Researcher: The target is the NifB/NifX family molybdenum-iron cluster-binding protein from Desulfovulcanus ferrireducens, possibly one domain of it. Every structure and every binding outcome discussed here is computed; none has been measured.

Target sequence: SKLVLPVSESRPYVAVATREGMLVNQHLGEARRLQIWGQKEGGYYLVEERTTPRPGCGPKRWKELSEILQDCRAVLASSIGESPRKILEENGIIPVECSGFIDAGLAAVYGAEDISVLKGRRRGLAGGCCSGGGRGGGCG

Starting binder: NKKEKYKYFKKLLKRVFKEYYELLAEEHGGKIDEEQIKEAIRRVYRYAKRYFKRYGIVFDFDEDFLLQ

Predicted structure:
């Protein structure tokens, strides 16, 4: 039998399409590896990297990715095509198009009461006005 | 070796700054002013210091490195 668990327990992680581990800067379809990030007291941490399914398998590729990311609540990439977006959503993984620093993207996902509001709507997490002095100053 | 690793990270920082600058510029209609550039540099250096510390690499770039 299967136990239905809260998202925080069943999908504790966030997958990130990144070339170097600082910025969200790869298209999902082009990323051969995804960094898996988690949250713990005081911050975020890299769990591991996972290899994505090979290109050229059509929708089957995205179903396989959904299984590889079954412990992830979201995937962050600079762009996500319509087919992978639909398939990921159907399998409980919120697709988030964003750019900018990884920890800003993670903060958006882990700080959201309902992460479904993030899907397909964000173009940038650069936060161009959020650079005030001191902790928490002026950033919205 | 250490020289090759250091050279790689210098190139990495410049690429990350260029990418971040382009994101900010796009968000602000194509250009950003001098104060926005300085803040972008500070943010990149803040992240780079944590990144270098995680990998055990000494961060010794001055604040003008990314402007070169």
């Amino acid at each position: 039998s299967k136990l239905v668990l809260p998202v925080s327990e069943s999908r504790p992680y966030v997958a990130v399409a990144t070339r170097e581990g600082m910025l969200v800067n790869q298209h999902l379809g082009e990323a051969r590896r995804l960094q898996i990030w988690g949250q713990k007291e005081g911050g975020y941490y890299l769990v591991e990297e996972r290899t994505t399914p090979r290109p050229g398998c059509g929708p089957k590729r995205w179903k396989e990715l959904s299984e590889i990311l079954q412990d992830c609540r979201a995937v962050l990439a600079s762009s996500i095509g319509e087919s992978p977006r639909k398939i990921l959503e159907e399998n409980g993984i919120i697709p988030v198009e964003c750019s900018g620093f990884i920890d800003a993207g993670l903060a958006a996902v882990y700080g959201a009461e309902d992460i479904s509001v993030l899907k397909g709507r964000r173009r940038g997490l650069a936060g161009g006005c959020c650079s005030g002095g001191g902790r928490g100053g002026g950033c919205g | 070796n250490k020289k090759e690793k250091y050279k790689y990270f210098k190139k990495l920082l410049k690429r990350v700054f260029k990418e971040y600058y382009e994101l900010l510029a796009e968000e602000h209609g194509g250009k950003i002013d001098e104060e926005q550039i300085k803040e972008a540099i500070r943010r990149v250096y803040r992240y780079a210091k944590r990144y270098f510390k995680r990998y055990g690499i000494v961060f010794d770039f001055d604040e003008d490195f990314l402007l070169q």

The first candidate carries Arg15→Trp, in the binder's helix 1. How does it fare?

Modeller: Its predicted affinity decreases sharply, so the starting design remains the running best. Arg15 forms a salt bridge with the target's Glu20, although the target's Arg19, a like charge, is also close. Trp15 makes only slight contact with those two residues. The likely reason is the lost charge pairing, since tryptophan is neutral.

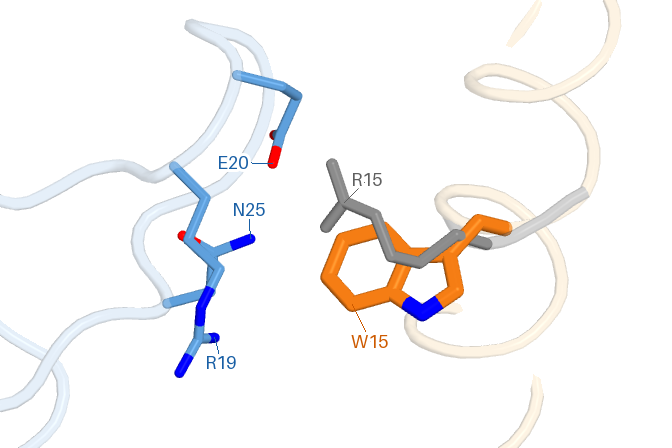
Binder Arg15→Trp, with the old side chain in gray, the new one in orange and target residues Arg19, Glu20 and Asn25 in blue. Each close-up shows one of several predicted models, with close polar atoms joined by dashes; a bond that most other predictions lack is treated as absent in the text.

Researcher: Next is Glu19→Met/Glu39→Leu, one mutation in each of helices 1 and 2. What happens?

Modeller: The pair is computed to be strongly unfavorable, and the running best stays put. Glu19 has a salt bridge with the target's Arg19, a hydrogen bond to its Asn25 and contact with its Leu23; Glu39 has no steady target contact. The candidate's modelled pose is too uncertain for its new contacts to be read. Methionine cannot replace glutamate's charge, which may matter, but the pair doesn't separate the two effects.

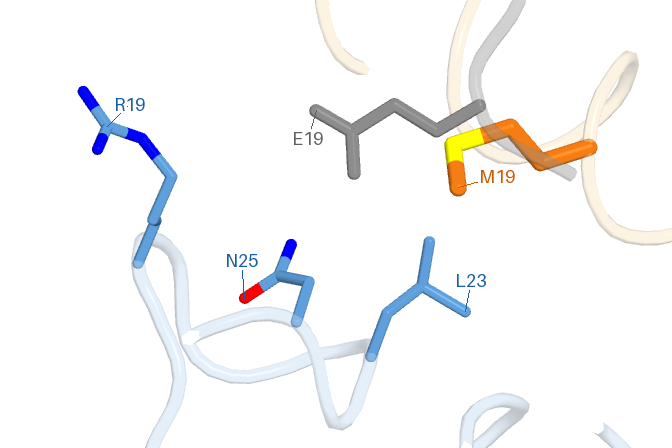
Binder Glu19→Met beside target residues Arg19, Leu23 and Asn25.

Researcher: And Leu23→Val/Tyr47→Leu, again one in each helix?

Modeller: Predicted binding is reduced, so the starting design is kept. Leu23 sits against the target's Ser99, whereas the shorter Val23 only grazes Ser99, Gly100 and Ala126. Tyr47 touches Phe101 and Asp103 and hydrogen-bonds to Asp103; Leu47 contacts Met22 and Phe101 instead. Leucine has no polar group to keep that hydrogen bond, a plausible part of the loss, though either mutation could be responsible.

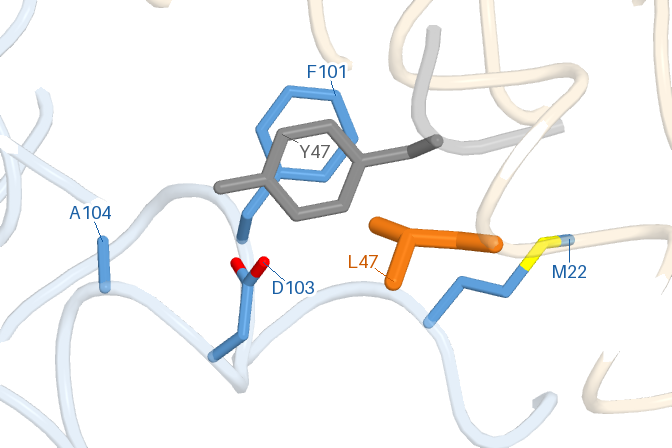
Binder Tyr47→Leu beside target residues Met22, Phe101, Asp103 and Ala104.

Researcher: The next candidate has Glu26→Leu, toward the end of helix 1. Does it change much?

Modeller: Predicted binding is essentially unchanged, and the mutation isn't carried forward. Neither Glu26 nor Leu26 has a steady contact with the target, which probably explains the small effect.

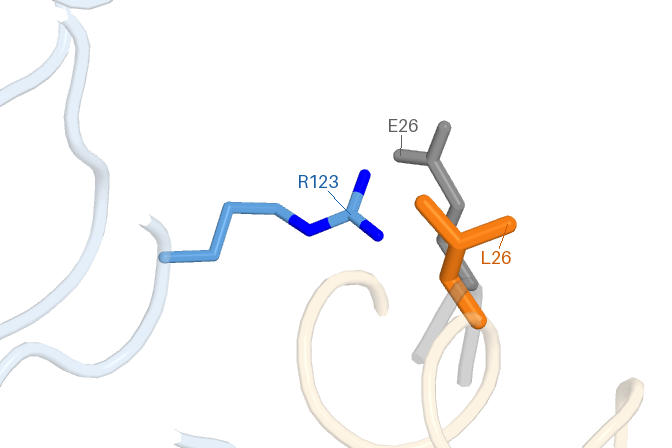
Binder Glu26→Leu, with target residue Arg123 drawn.

Researcher: What about Leu23→Tyr, on its own this time?

Modeller: The modelled interaction is about as strong as before, so the running best keeps Leu23. Tyr23 still meets the target's Ser99, adds Gly100 and hydrogen-bonds to the backbone of Gly124. The whole pose shifts, however, and the extra contacts bring no clear predicted gain. This position seems to accept a larger aromatic side chain.

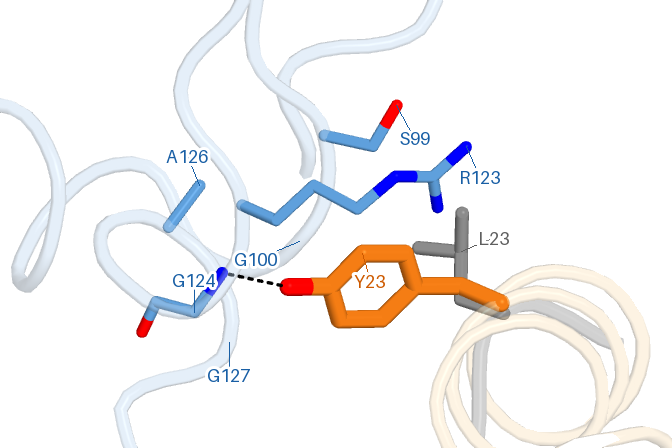
Binder Leu23→Tyr beside target residues including Ser99, Gly100, Gly124 and Ala126.

Researcher: Now Tyr20→Ile, also in helix 1?

Modeller: No real change in predicted affinity, and Tyr20 stays in the running best. It touches the target's Phe101 and Ala126 and hydrogen-bonds to the backbone of Ala126. Ile20 gives up that bond but still covers both residues and also reaches the target's Leu23 and Gly100. Nonpolar contact may be making up for the missing hydrogen bond.

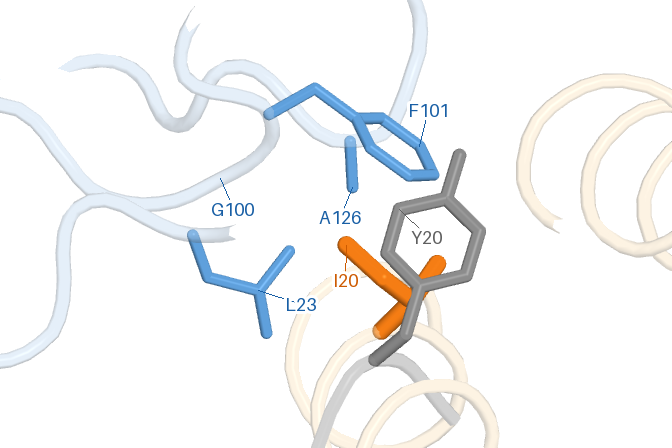
Binder Tyr20→Ile beside target residues Leu23, Gly100, Phe101 and Ala126.

Researcher: The same position changes again in Tyr20→Lys/Glu26→Thr. What is the result?

Modeller: Predicted affinity falls steeply, and the starting design is still the running best. No trustworthy pose emerges, so the new contacts can't be described. Lysine would bring a positive charge to a spot where Tyr20 meets Phe101 and Ala126, both uncharged, which may be a poor match. Residue 26 lacked steady contact beforehand, but threonine there isn't tested alone.

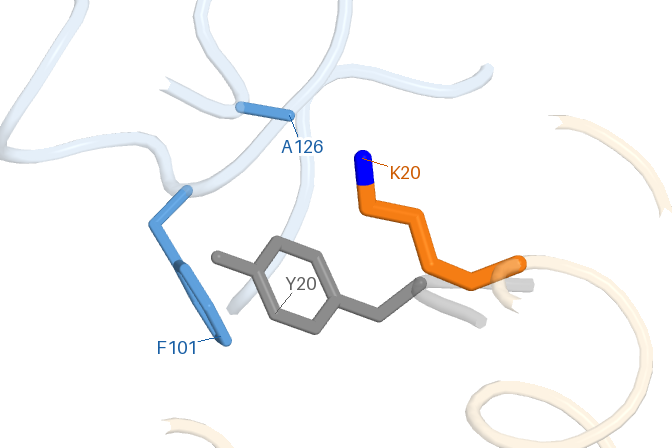
Binder Tyr20→Lys, laid onto the earlier design's pose, near target residues Phe101 and Ala126.

Researcher: Next, Leu12→Thr/Tyr51→Trp, with residue 12 in helix 1 and residue 51 in helix 2?

Modeller: Predicted affinity increases, and both mutations are carried into a new running best. Thr12 keeps Leu12's contact with the target's Glu20. Trp51 keeps Tyr51's hydrogen bond to the backbone of Glu20 and its contact with Met22, and also lies against Glu20. Tryptophan's larger aromatic surface may help, but the pair can't show which mutation matters more.

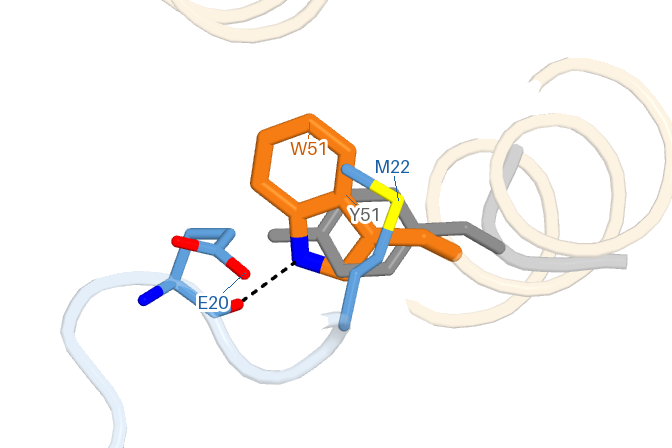
Binder Tyr51→Trp beside target residues Glu20 and Met22.

Researcher: On that new background, what does Leu24→Gln in helix 1 do?

Modeller: It is computed to be unfavorable, so Leu24 stays. Neither side chain has a steady target contact. The neighboring Glu27 loses its contact with the target's Ala126, but that is thin evidence, and the contacts don't really explain the result.

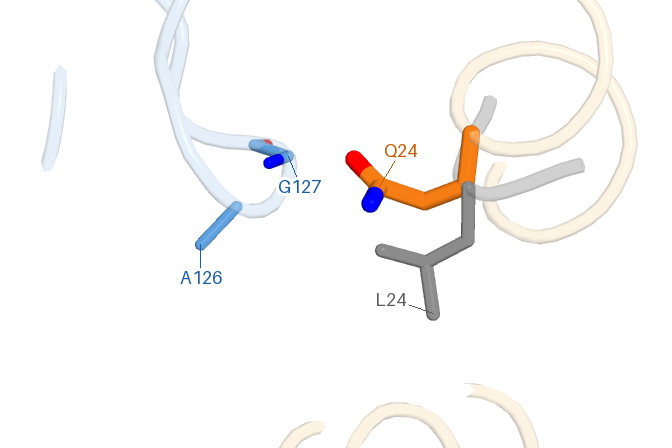
Binder Leu24→Gln, with target residues Ala126 and Gly127 drawn.

Researcher: Then Arg43→Asp, in helix 2, which reverses the charge?

Modeller: The modelled interaction gets stronger, and Asp43 joins Thr12 and Trp51 in the running best. Both Arg43 and Asp43 touch the target's Phe101. Elsewhere, Arg50 gains contact with Trp37, while Glu27 loses Ala126 and Trp51 loses its contact with Glu20. With gains and losses mixed, the contacts give no clear reason for the improvement.

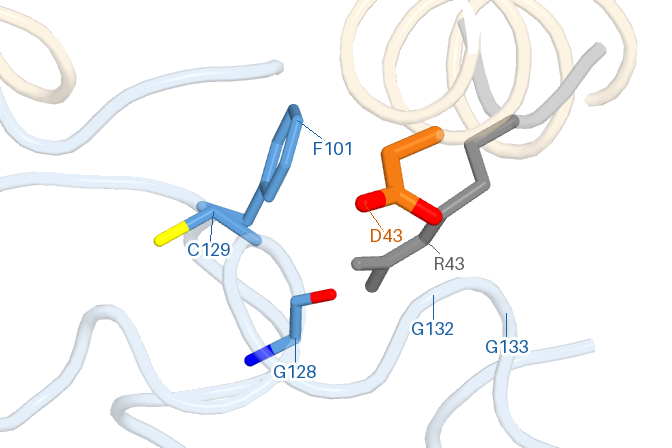
Binder Arg43→Asp beside target residues including Phe101, Gly128 and Cys129.

Researcher: Tyr20→Arg/Arg46→Met is next, touching both helices. Where does it land?

Modeller: Predicted binding is greatly reduced, and the running best is unchanged. Arg20 still touches the target's Phe101, as Tyr20 does, and residue 46 has no steady target contact either way. The pose shifts: Leu13 gains Met22, while Arg50 loses Trp37. A charged side chain may suit position 20 poorly, though Arg46→Met could contribute.

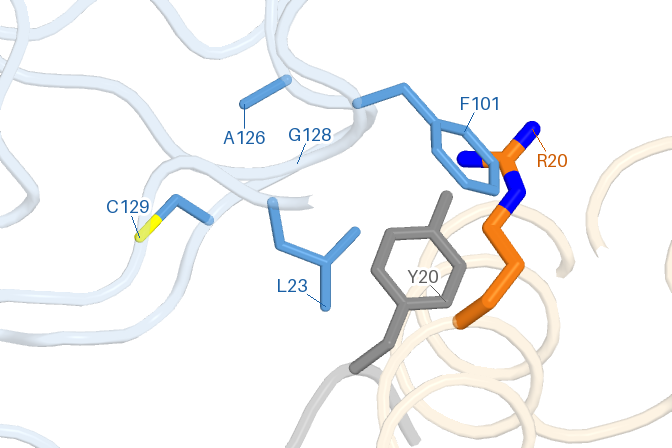
Binder Tyr20→Arg beside target residues including Leu23, Phe101 and Ala126.

Researcher: And Tyr47→Arg, with no second mutation?

Modeller: Predicted affinity stays about level, so Tyr47 is retained. Arg47 keeps the contact with the target's Phe101 and forms a salt bridge with Asp103, a sensible pairing of opposite charges. The pose also shifts, with Leu24 and Glu27 gaining Leu125 while Arg50 loses Trp37 and Arg54 loses Leu46. Those losses may offset the new salt bridge.

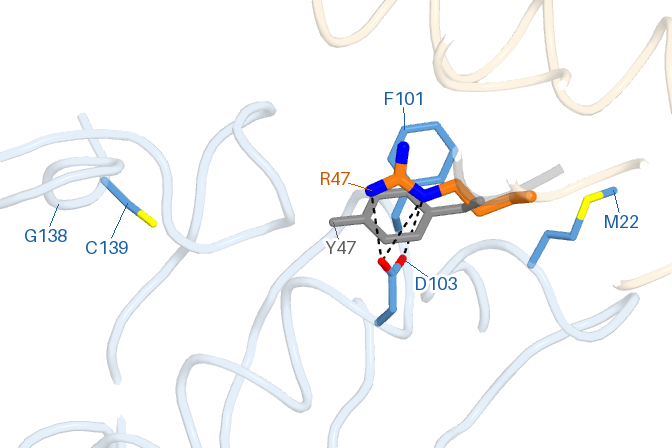
Binder Tyr47→Arg beside target residues including Met22, Phe101 and Asp103.

Researcher: Back to helix 1 for Glu19→Leu, alone. What do the predictions say?

Modeller: It is computed to be highly unfavorable, and Glu19 remains. In the running best, Glu19 pairs with the target's Arg19, hydrogen-bonds to Asn25 and touches Leu23. The candidate has no dependable pose, so its contacts can't be compared. Leucine is close to glutamate in size but uncharged, which points to the lost charge as the likely problem.

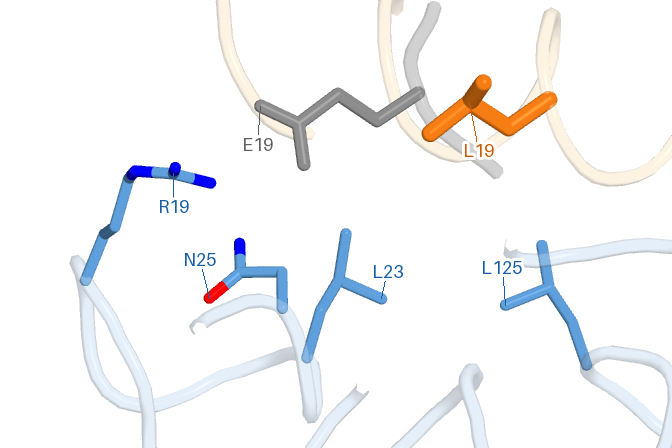
Binder Glu19→Leu beside target residues Arg19, Leu23, Asn25 and Leu125.

Researcher: How about Glu19→Lys/Arg46→Lys?

Modeller: Predicted affinity again drops by a large margin, with no change to the running best. The pose is unreliable here too. Lys19 would put a positive charge where Glu19 pairs with the target's positive Arg19, so repulsion is a reasonable suspicion. Arg46 has no steady target contact, but its mutation isn't separated from the other.

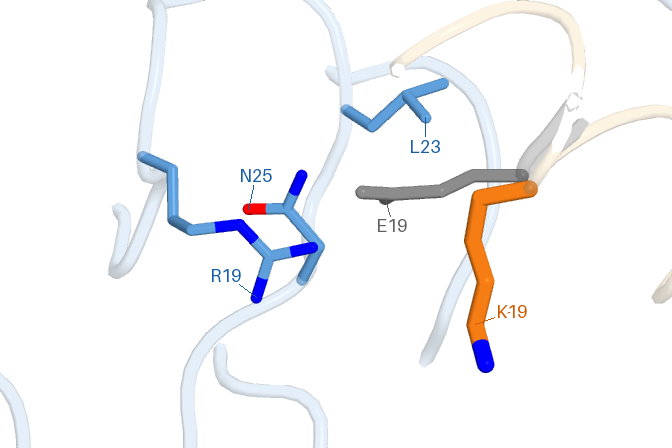
Binder Glu19→Lys, laid onto the earlier design's pose, near target residues Arg19, Leu23 and Asn25.

Researcher: Glu19→Ser/Glu27→Ala keeps a small polar group at position 19. Does it hold up?

Modeller: The modelled interaction becomes much weaker, so both glutamates stay. Ser19 makes only faint contact with the target's Leu23, and the links to Arg19 and Asn25 are gone. Ala27 rests on Ala126, where Glu27 had only slight contacts, and Leu24 gains Ala126 as the pose shifts. Serine is short and uncharged, which may be why it can't stand in for glutamate, though the pair leaves some doubt.

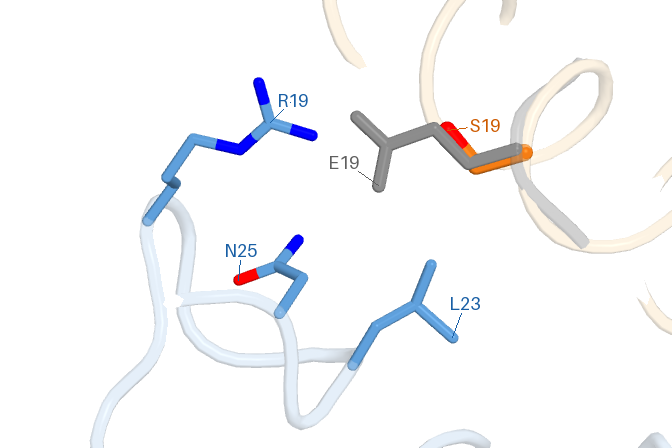
Binder Glu19→Ser beside target residues Arg19, Leu23 and Asn25.

Researcher: Finally, Arg46→Tyr/Trp51→Lys, both in helix 2?

Modeller: Predicted binding is reduced, and neither mutation is kept. Residue 46 still has no steady target contact. Lys51 preserves the hydrogen bond to the backbone of the target's Glu20 and touches Gly21 and Met22, while Arg54 loses Leu46. Losing tryptophan's aromatic surface may contribute, but the two mutations aren't separated.

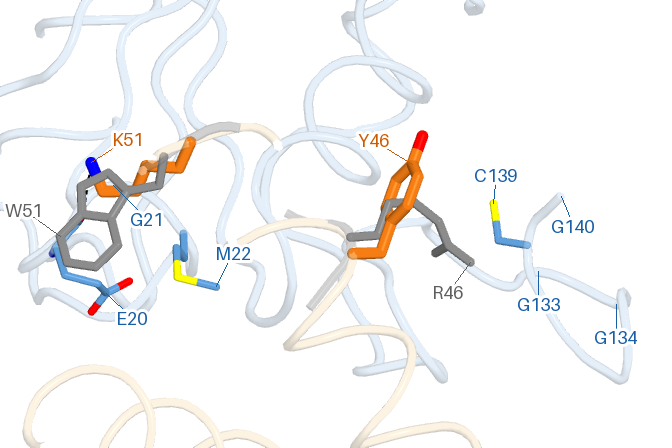
Binder Arg46→Tyr and Trp51→Lys, with target residues including Glu20, Gly21 and Met22.

Researcher: So which design is the overall best?

Modeller: The one with Leu12→Thr, Tyr51→Trp and Arg43→Asp. Its predicted affinity is far higher than the starting design's, and its modelled interface is confident.

Final binder: NKKEKYKYFKKTLKRVFKEYYELLAEEHGGKIDEEQIKEAIRDVYRYAKRWFKRYGIVFDFDEDFLLQ

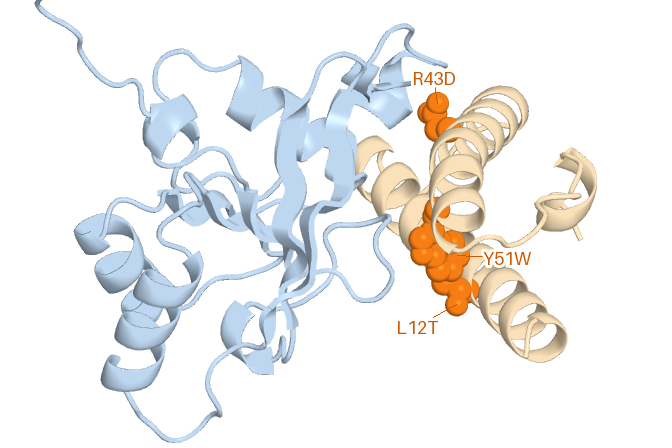
The whole final complex, with the target in pale blue, the binder in pale orange and the side chains that differ from the start as orange spheres.

Researcher: What does this target seem to want from a binder?

Modeller: Above all, the predictions favor charge pairing at one edge of helix 1. Glutamate at 19 answers the target's Arg19 and Asn25; leucine alone fails badly there, as do methionine, lysine and serine in pairs. Arginine at 15 answers Glu20, and tryptophan is a poor substitute.

Around the target's Phe101, position 20 favors tyrosine or isoleucine. Lysine and arginine are best avoided there, with some doubt because each came with a second mutation. Position 47 accepts tyrosine or arginine, both able to engage Asp103; leucine appears only in a weaker pair. Aspartate at 43 is favored over arginine, for reasons the contacts leave open.

Position 23 accepts leucine or tyrosine, while valine is doubtful. At 51, a large aromatic beside Glu20 and Met22 looks suitable, though tryptophan's benefit is never isolated from that of threonine at 12. Lastly, a residue without steady target contact isn't automatically free to change: Glu26→Leu is neutral, but Leu24→Gln weakens predicted binding.